Researcher: The binder covers a surface of helix, strand and loop residues on RecQ-mediated genome instability protein 2 from Araneoidea, whose sequence here may be a single domain.

The target is: MSLCEKPARKLFINQCTKLVSEGLTANKHRSWTFLHKSQKYPAELIWIQGNIVNVSESQNSFMINDGTGIAVIASANKAPGYGAWITNGQYIMVIGEVLTTESSIEVRALKLTKLSDLNAESLWKLEVKDFWNFLEES

The starting minibinder, 73 residues long, is: MISQELIDIVHQIDQMLHIFEDEEDYKKIEYLLKKLKDLTKDNKDLLKKIIDFLLKQSDNADVLIEIYNKVVQ

This is the structural model for those sequences.
């Protein structure tokens, strides 16, 4: 699965506003980086989690809220993991590509996962912090 | 300072453990763990910290432990 060839970066949605566009690639996709402690980390893939708060009439897109912000998840119907379970209030994982950060955070879905563990939402705040804090201690 | 290559490998292992589905994913994790071992050969405390981090992040701790034991040999 080609999703595993590039690191996905765990981020809160409000951190996505800090992504820096490095311009367009030859394929007309934006190249994004995340700046952490003065180092640039490629963010071709990001990993966000949140509760679904609005599903479009076509069901091709929806919004998620992680408590720090709201992101629009585009092309959801084309991503592995898409299904009838996509409903308001469901907690989910999204791995995807950032489309824009200017007016809103928009992410093209590449993988969708239903998170049914009751602890997943509360643990996410610790998981994101741990993901970046282990970098500082080493 | 931790190298970017090492950090990318750790993030990829974490990702693979979360989306793990099949034997190809298992082989990819094994490959990444071998690279992790090589990159941390001179700093065993760092390797331990990384494995502890991965165990805390993953639902597939049993897969990680199995492959780690195989690779550490």
């Amino acid at each position: 699965m080609s999703l595993c060839e590039k690191p996905a970066r765990k981020l809160f949605i409000n951190q996505c506003t800090k992504l820096v566009s490095e311009g367009l690639t030859a394929n007309k996709h934006r190249s994004w980086t995340f700046l952490h402690k003065s180092q640039k980390y490629p963010a071709e893939l990001i990993w966000i989690q949140g509760n679904i708060v609005n599903v479009s009439e076509s069901q091709n897109s929806f919004m998620i809220n992680d408590g720090t912000g709201i992101a629009v998840i585009a092309s959801a119907n084309k991503a592995p993991g898409y299904g009838a379970w996509i409903t308001n209030g469901q907690y989910i994982m999204v791995i995807g590509e950032v489309l824009t950060t200017e007016s809103s955070i928009e992410v093209r879905a590449l993988k969708l996962t239903k998170l049914s563990d009751l602890n997943a939402e509360s643990l996410w705040k610790l998981e994101v912090k741990d993901f970046w804090n282990f970098l500082e201690e080493s | 300072m931790i190298s970017q290559e090492l950090i990318d490998i750790v993030h990829q292992i974490d990702q693979m453990l979360h989306i793990f589905e099949d034997e190809e994913d298992y082989k990819k994790i094994e490959y990444l763990l071998k690279k992790l071992k090589d990159l941390t050969k001179d700093n065993k405390d760092l390797l331990k910290k990384i494995i502890d981090f991965l165990l805390k992040q993953s639902d597939n701790a049993d897969v990680l432990i199995e492959i780690y034991n195989k690779v550490v040999q």

How do they meet?

Modeller: Binder helix 1 lies across the target's N-terminal loop and the aromatic side chains of its Tyr41, Trp47, Phe131 and Phe134. Helix 3 covers the area around target Asp130 and Phe134. All structures and outcomes here are computed rather than measured.

Researcher: Each mutant edits the working design, meaning the best binder so far. What comes of His11→Met, Gln15→Leu, His18→Met and Ile19→Thr in helix 1?

Modeller: The modelled interaction gets much weaker, with no reliable placement on the target. Originally, His11 hydrogen-bonds to target Arg9, and Gln15 to the backbone of the target's N-terminal loop. Their nonpolar replacements cannot make those bonds, which may contribute.

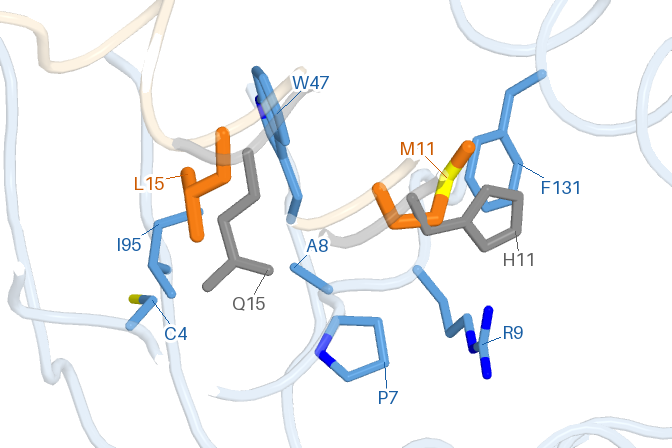
Gln15→Leu and His11→Met near target Ala8, Arg9 and Phe131, with old side chains gray, new ones orange and target residues blue. These views use one predicted model apiece and draw its polar contacts as dashes; a bond that most other predictions lack is treated as absent in the text.

Researcher: What about Gln4→Asn, Ile7→Leu and Asp8→Tyr, earlier in that helix?

Modeller: The predicted effect is strongly negative. Gln4 and Ile7 rest against target Tyr41, while Asp8 forms a salt bridge with target Arg9. Tyrosine removes that negative charge, a possible cause, though the mutant's own contacts are uncertain.

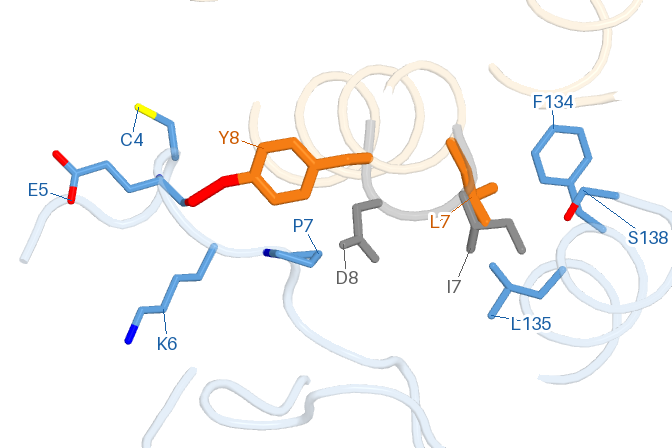
Asp8→Tyr and Ile7→Leu beside target Pro7, Phe134 and Leu135.

Researcher: And His11→Lys, Lys28→Glu and Ile50→Phe, spread over three helices?

Modeller: A far weaker interaction is predicted, without a dependable pose. Lysine would put positive charge where His11 bonds to target Arg9, and phenylalanine could crowd target Phe134 where Ile50 fits. Neither explanation is isolated.

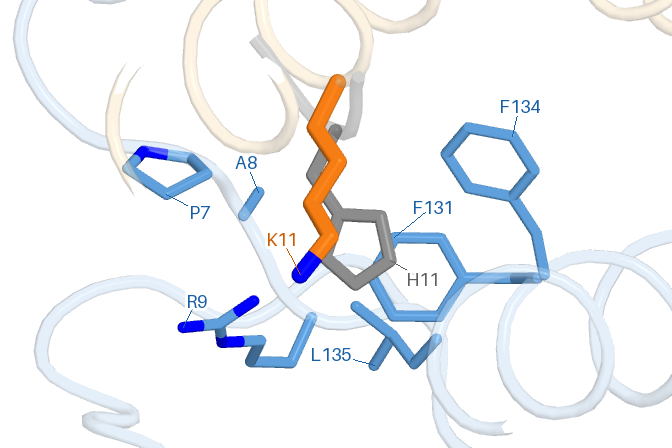
His11→Lys among target Pro7, Arg9 and Phe131.

Researcher: How does His11→Lys fare with Gln12→Met, Met16→Leu and Ile19→Thr?

Modeller: The modelled interaction again weakens greatly, and the arrangement is unresolved. Besides losing the histidine ring, this mutant lacks the Gln12 amide that hydrogen-bonds to the backbone of target Cys4.

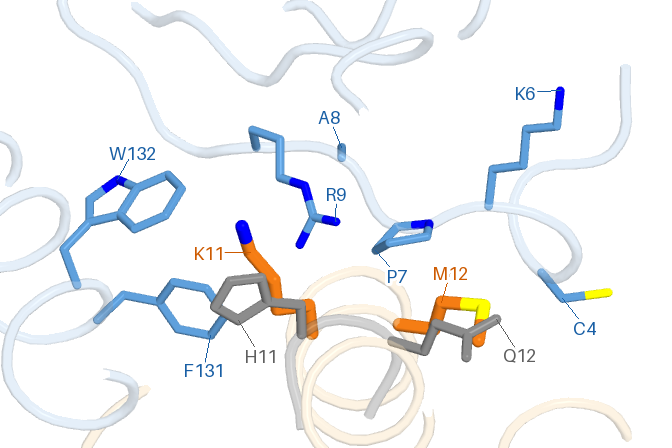
His11→Lys and Gln12→Met near target Cys4, Pro7 and Arg9.

Researcher: What do Gln15→Ala, Lys28→Trp and Gln57→His do?

Modeller: The modelled interaction gets stronger, and this becomes the working design. Ala15 gives up glutamine's backbone bonds but touches target Trp47. In helix 2, Trp28 lies against target Cys4 and Glu5, which lysine only grazed. In helix 3, His57 bonds to target Asp130 instead of Lys10 and the Glu127 backbone. Added packing may outweigh the lost bonds, but no single edit can take the credit.

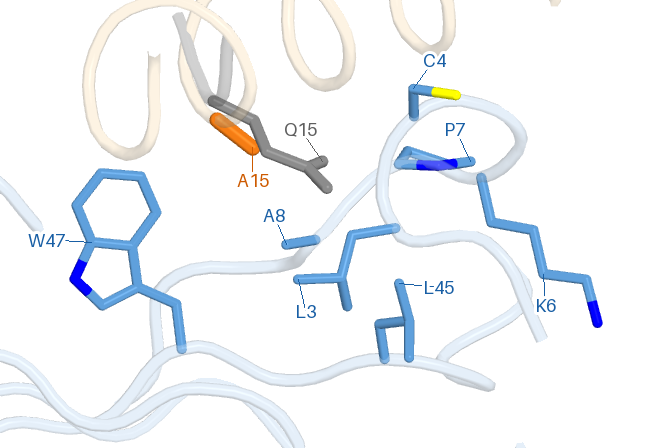
Gln15→Ala beside target Leu3, Ala8 and Trp47.

Researcher: From there, what about Asp8→Gly, Asp14→Ile, Ala15→Asp and Ile19→Val?

Modeller: The predicted effect is heavily negative, leaving the binder's position unclear. Both aspartates that pair with target Arg9 and Lys10 are gone, and Asp15 would bring a charge against target Trp47, where burying it is probably costly.

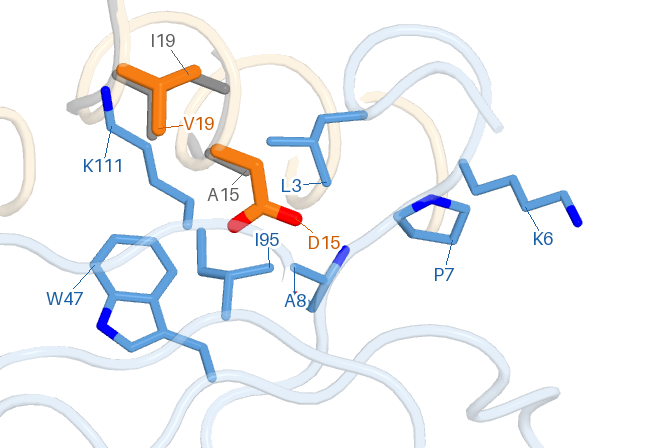
Ile19→Val and Ala15→Asp, overlaid on the earlier pose, near target Leu3, Trp47 and Lys111.

Researcher: And Asp8→Gly, Asp14→Glu and Phe53→Leu?

Modeller: These make the modelled interaction much weaker, with no trustworthy pose. Glycine cannot pair with target Arg9 and tends to loosen helices. Leucine also offers less surface than Phe53, which sits against target Asp130, Phe131 and Phe134.

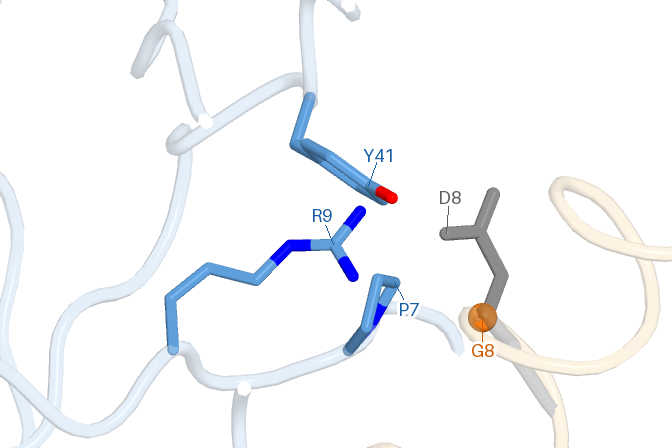
Asp8→Gly, overlaid on the earlier pose, near target Pro7, Arg9 and Tyr41.

Researcher: What happens with His11→Lys, Asp14→Ala and His18→Lys?

Modeller: The predicted effect is large and negative. The new contacts are uncertain, but each edit makes helix 1 more positive. Since His11 and Asp14 face target Arg9 and Lys10, repulsion is a plausible reason.

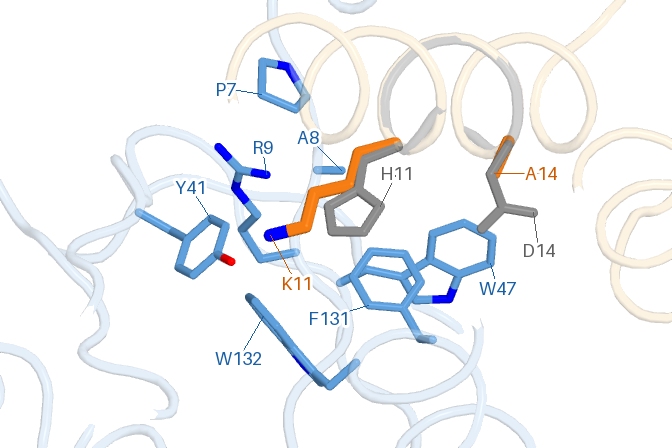
His11→Lys and Asp14→Ala, overlaid on the earlier pose, near target Arg9, Trp47 and Phe131.

Researcher: How about Asp14→Leu, Lys56→Asn and His57→Asn?

Modeller: The predicted effect is about neutral, so the working design stays. Leu14 trades the salt bridge to target Lys10 for contact with target Trp47 and Phe131, while positions 56 and 57 lose their bonds to target Asp130. Either the packing compensates, or those polar contacts matter little.

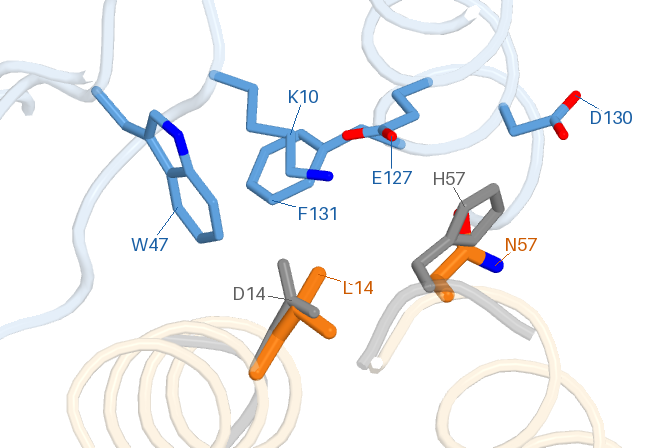
Asp14→Leu and His57→Asn with target Lys10, Trp47, Asp130 and Phe131.

Researcher: What of Met1→Ser, His18→Lys and Ile19→Thr?

Modeller: The predicted effect is positive, and all three are carried forward. Lys18 keeps histidine's contact with target Trp47 and also reaches Met93, perhaps thanks to its long, flexible chain. Thr19 touches target Leu3 and Lys111 as isoleucine did, position 1 still has no lasting contact, and binder Trp28 leaves target Glu5. Lys18 and Thr19 also occur in earlier losing mutants, so a group's result need not apply to each member.

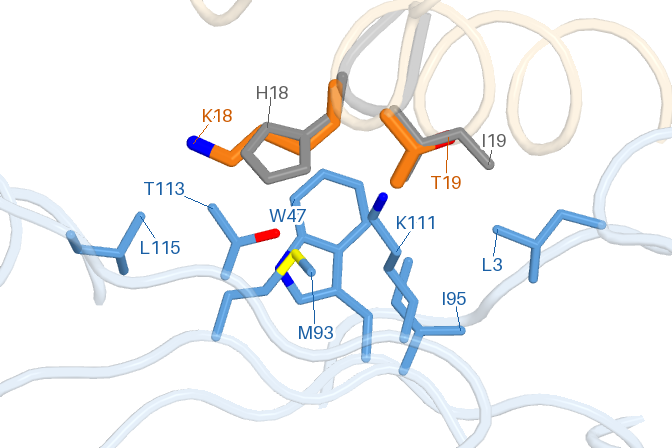
Ile19→Thr and His18→Lys near target Leu3, Trp47, Met93 and Lys111.

Researcher: What follows from Asp8→Leu, Leu46→Met and Lys49→Phe?

Modeller: The modelled interaction gets far weaker, and no clear placement emerges. Leu46 and Lys49 in helix 3 have little contact to lose, so suspicion falls on removing Asp8's salt bridge to target Arg9.

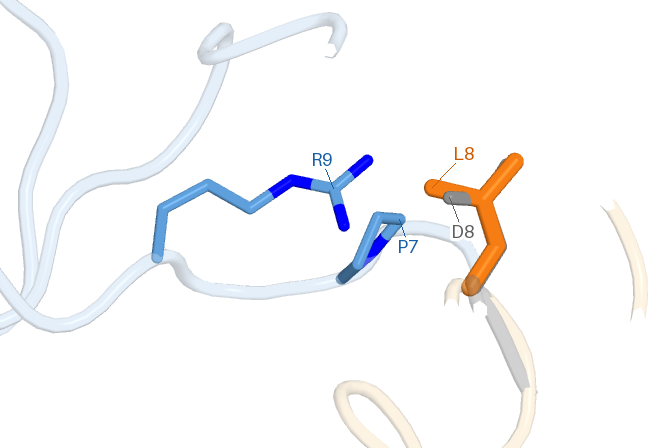
Asp8→Leu, overlaid on the earlier pose, beside target Pro7 and Arg9.

Researcher: And His11→Phe, Trp28→Ala and His57→Gln?

Modeller: The predicted effect is strongly negative. Phe11 nestles among target Pro7, Arg9, Phe131, Trp132 and Leu135, but loses histidine's hydrogen bond to Arg9. Ala28 still touches target Cys4, Gln57 bonds to target Lys10 instead of Asp130, and packing increases elsewhere. The contacts do not readily explain so large a drop, though the missing Arg9 bond may matter.

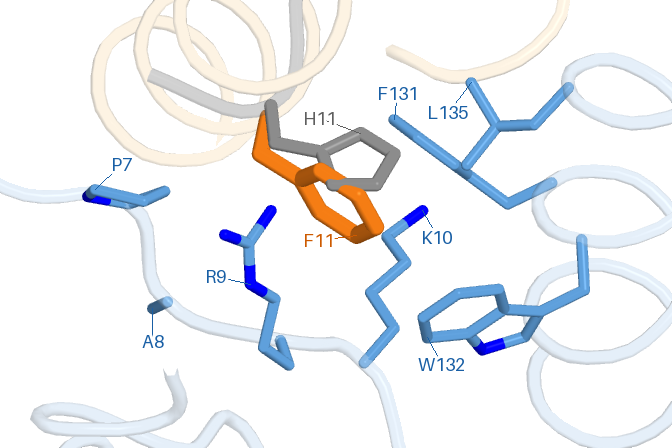
His11→Phe among target Pro7, Arg9, Phe131 and Trp132.

Researcher: How do Ile7→Leu, Gln12→Leu and Leu46→Glu fare?

Modeller: A much weaker interaction is modelled, with an uncertain pose. Leu12 cannot reproduce glutamine's bond to the target Cys4 backbone. Leu7 branches differently from isoleucine and may fit less well against target Tyr41 and Leu135.

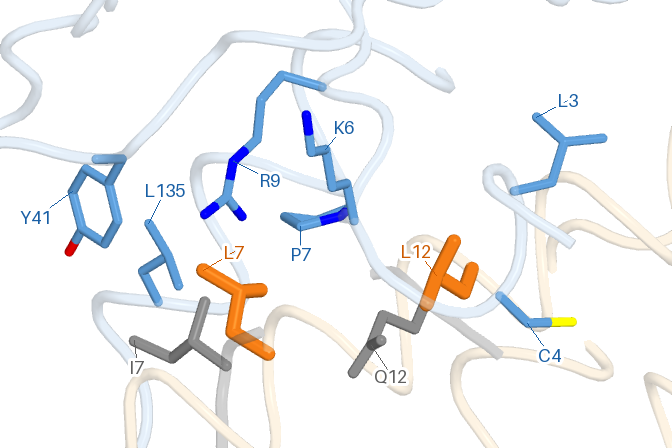
Gln12→Leu and Ile7→Leu near target Cys4, Tyr41 and Leu135.

Researcher: What about Ile7→Leu with Val10→Asp and Lys18→His?

Modeller: The modelled interaction weakens sharply, and the binder cannot be placed reliably. Returning to histidine may forfeit the contact with target Met93. Val10 has no persistent contact in the working design, but it touches target Phe134 in the starting one, so aspartate could put charge near a hydrophobic patch.

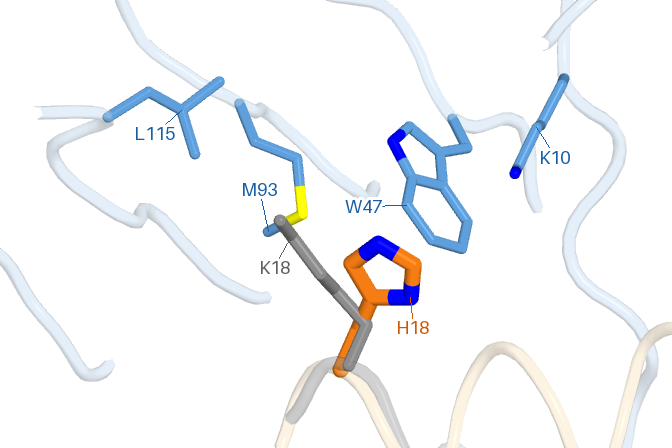
Lys18→His, overlaid on the earlier pose, near target Trp47 and Met93.

Researcher: And Lys18→Gln, Glu21→Tyr and Leu46→Arg?

Modeller: Their predicted effect is very negative, with no settled arrangement. Tyrosine removes the charge that pairs Glu21, in a binder loop, with target Lys111. Glutamine may also cover target Trp47 and Met93 less well than lysine.

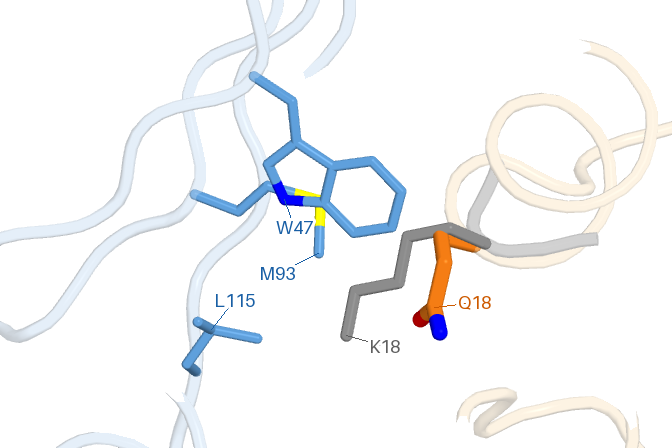
Lys18→Gln beside target Trp47, Met93 and Leu115.

Researcher: What comes of Asp14→Ala, Trp28→Asn, Ile50→Thr and His57→Gln?

Modeller: The modelled interaction gets stronger, making this the working design. Ala14 gives up the salt bridge to target Lys10 and rests on target Phe131, while Gln57 leaves target Asp130 to bond with Lys10. Asn28 and Thr50 keep the contacts with target Cys4 and Phe134, respectively. Elsewhere, binder Gln4 gains a bond to the target Lys40 backbone, binder Leu6 meets target Phe134 and Leu135, and binder Lys56 loses its salt bridge. Smaller side chains may together let the helices seat better.

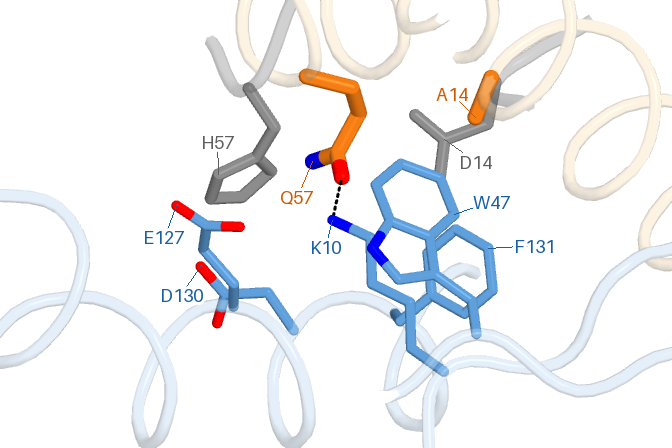
Asp14→Ala and His57→Gln with target Lys10, Asp130 and Phe131.

Researcher: How about Gln12→Arg, Asn28→Asp and Phe53→Ile?

Modeller: The predicted effect is steeply negative, and the new contacts are unclear. Arginine adds bulk and charge where Gln12 fits beside target Lys6, and isoleucine removes the ring lying against target Phe131 and Phe134. Either could contribute.

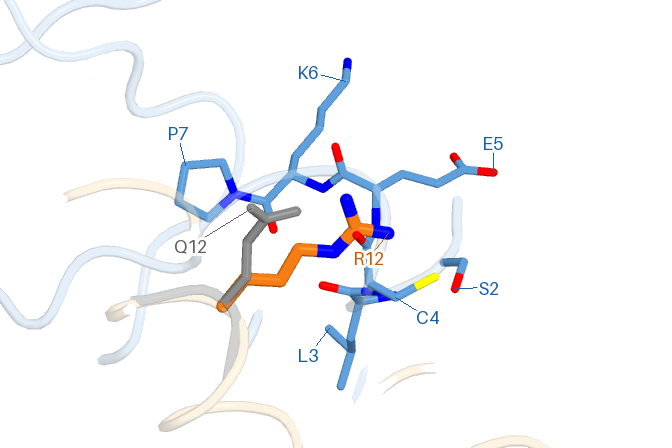
Gln12→Arg, overlaid on the earlier pose, near target Cys4, Lys6 and Pro7.

Researcher: And Ile7→Asp, Val10→Phe, His11→Met and Gln12→His?

Modeller: The modelled interaction becomes far weaker, without a credible pose. Aspartate would bring charge to Ile7's site against target Tyr41 and Leu135. Methionine also cannot replace His11's hydrogen bonds, which in the working design reach target Arg9 and the Phe131 backbone.

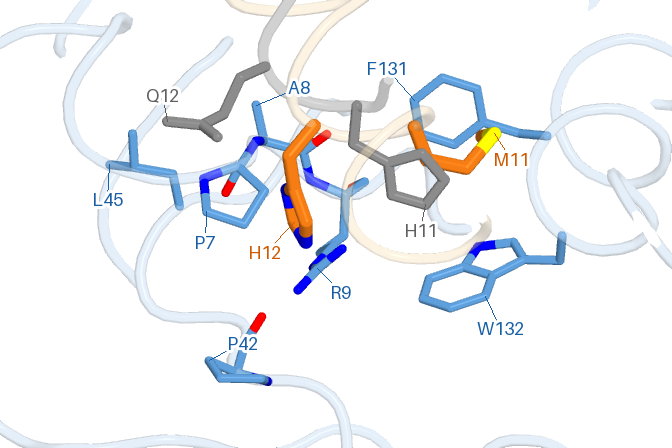
Gln12→His and His11→Met, overlaid on the earlier pose, near target Pro7, Arg9 and Phe131.

Researcher: Which design is best overall?

Modeller: The one carrying Met1→Ser, Asp14→Ala, Gln15→Ala, His18→Lys, Ile19→Thr, Lys28→Asn and Ile50→Thr relative to the start, with position 57 back to glutamine. Its modelled interaction is far stronger than the starting design's, and its interface is confidently predicted.

Its sequence is: SISQELIDIVHQIAAMLKTFEDEEDYKNIEYLLKKLKDLTKDNKDLLKKTIDFLLKQSDNADVLIEIYNKVVQ

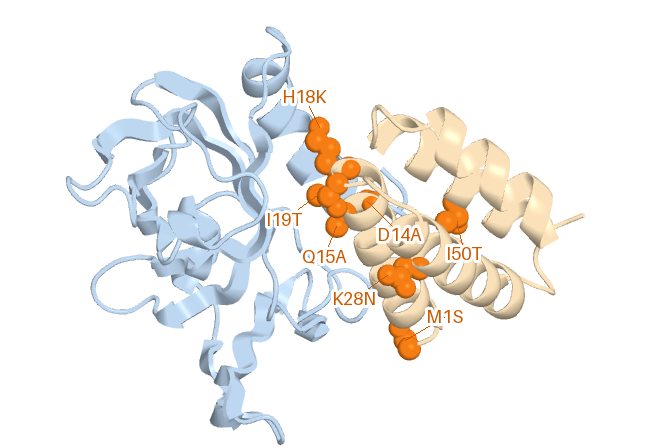
The final complex, with the target pale blue, the binder pale orange and side chains that differ from the start as orange spheres.

Researcher: What does this target want from a binder?

Modeller: The edits come in groups, so each position's needs are inferred. The predictions favor keeping the core of helix 1: hydrophobic Ile7 against target Tyr41 and Leu135, acidic Asp8 paired with target Arg9, His11 both packing and hydrogen-bonding between target Arg9 and Phe131, and the Gln12 amide on the target Cys4 backbone.

Further along, they favor small side chains at binder positions 14 and 15 against target Phe131 and Trp47, a long one at 18 reaching target Met93, and acidic Glu21 near target Lys111. On helix 3, they favor aromatic Phe53 against the target's phenylalanines, with polar Gln57 bonding to target Lys10. The salt bridges from binder positions 14 and 56 appear dispensable.

The predictions argue against putting acidic residues at binder positions 7, 10 or 15, beside hydrophobic target surface, and against replacing Ile7, Asp8, His11, Gln12 or Phe53: every mutant that alters one of these has a much weaker modelled interaction.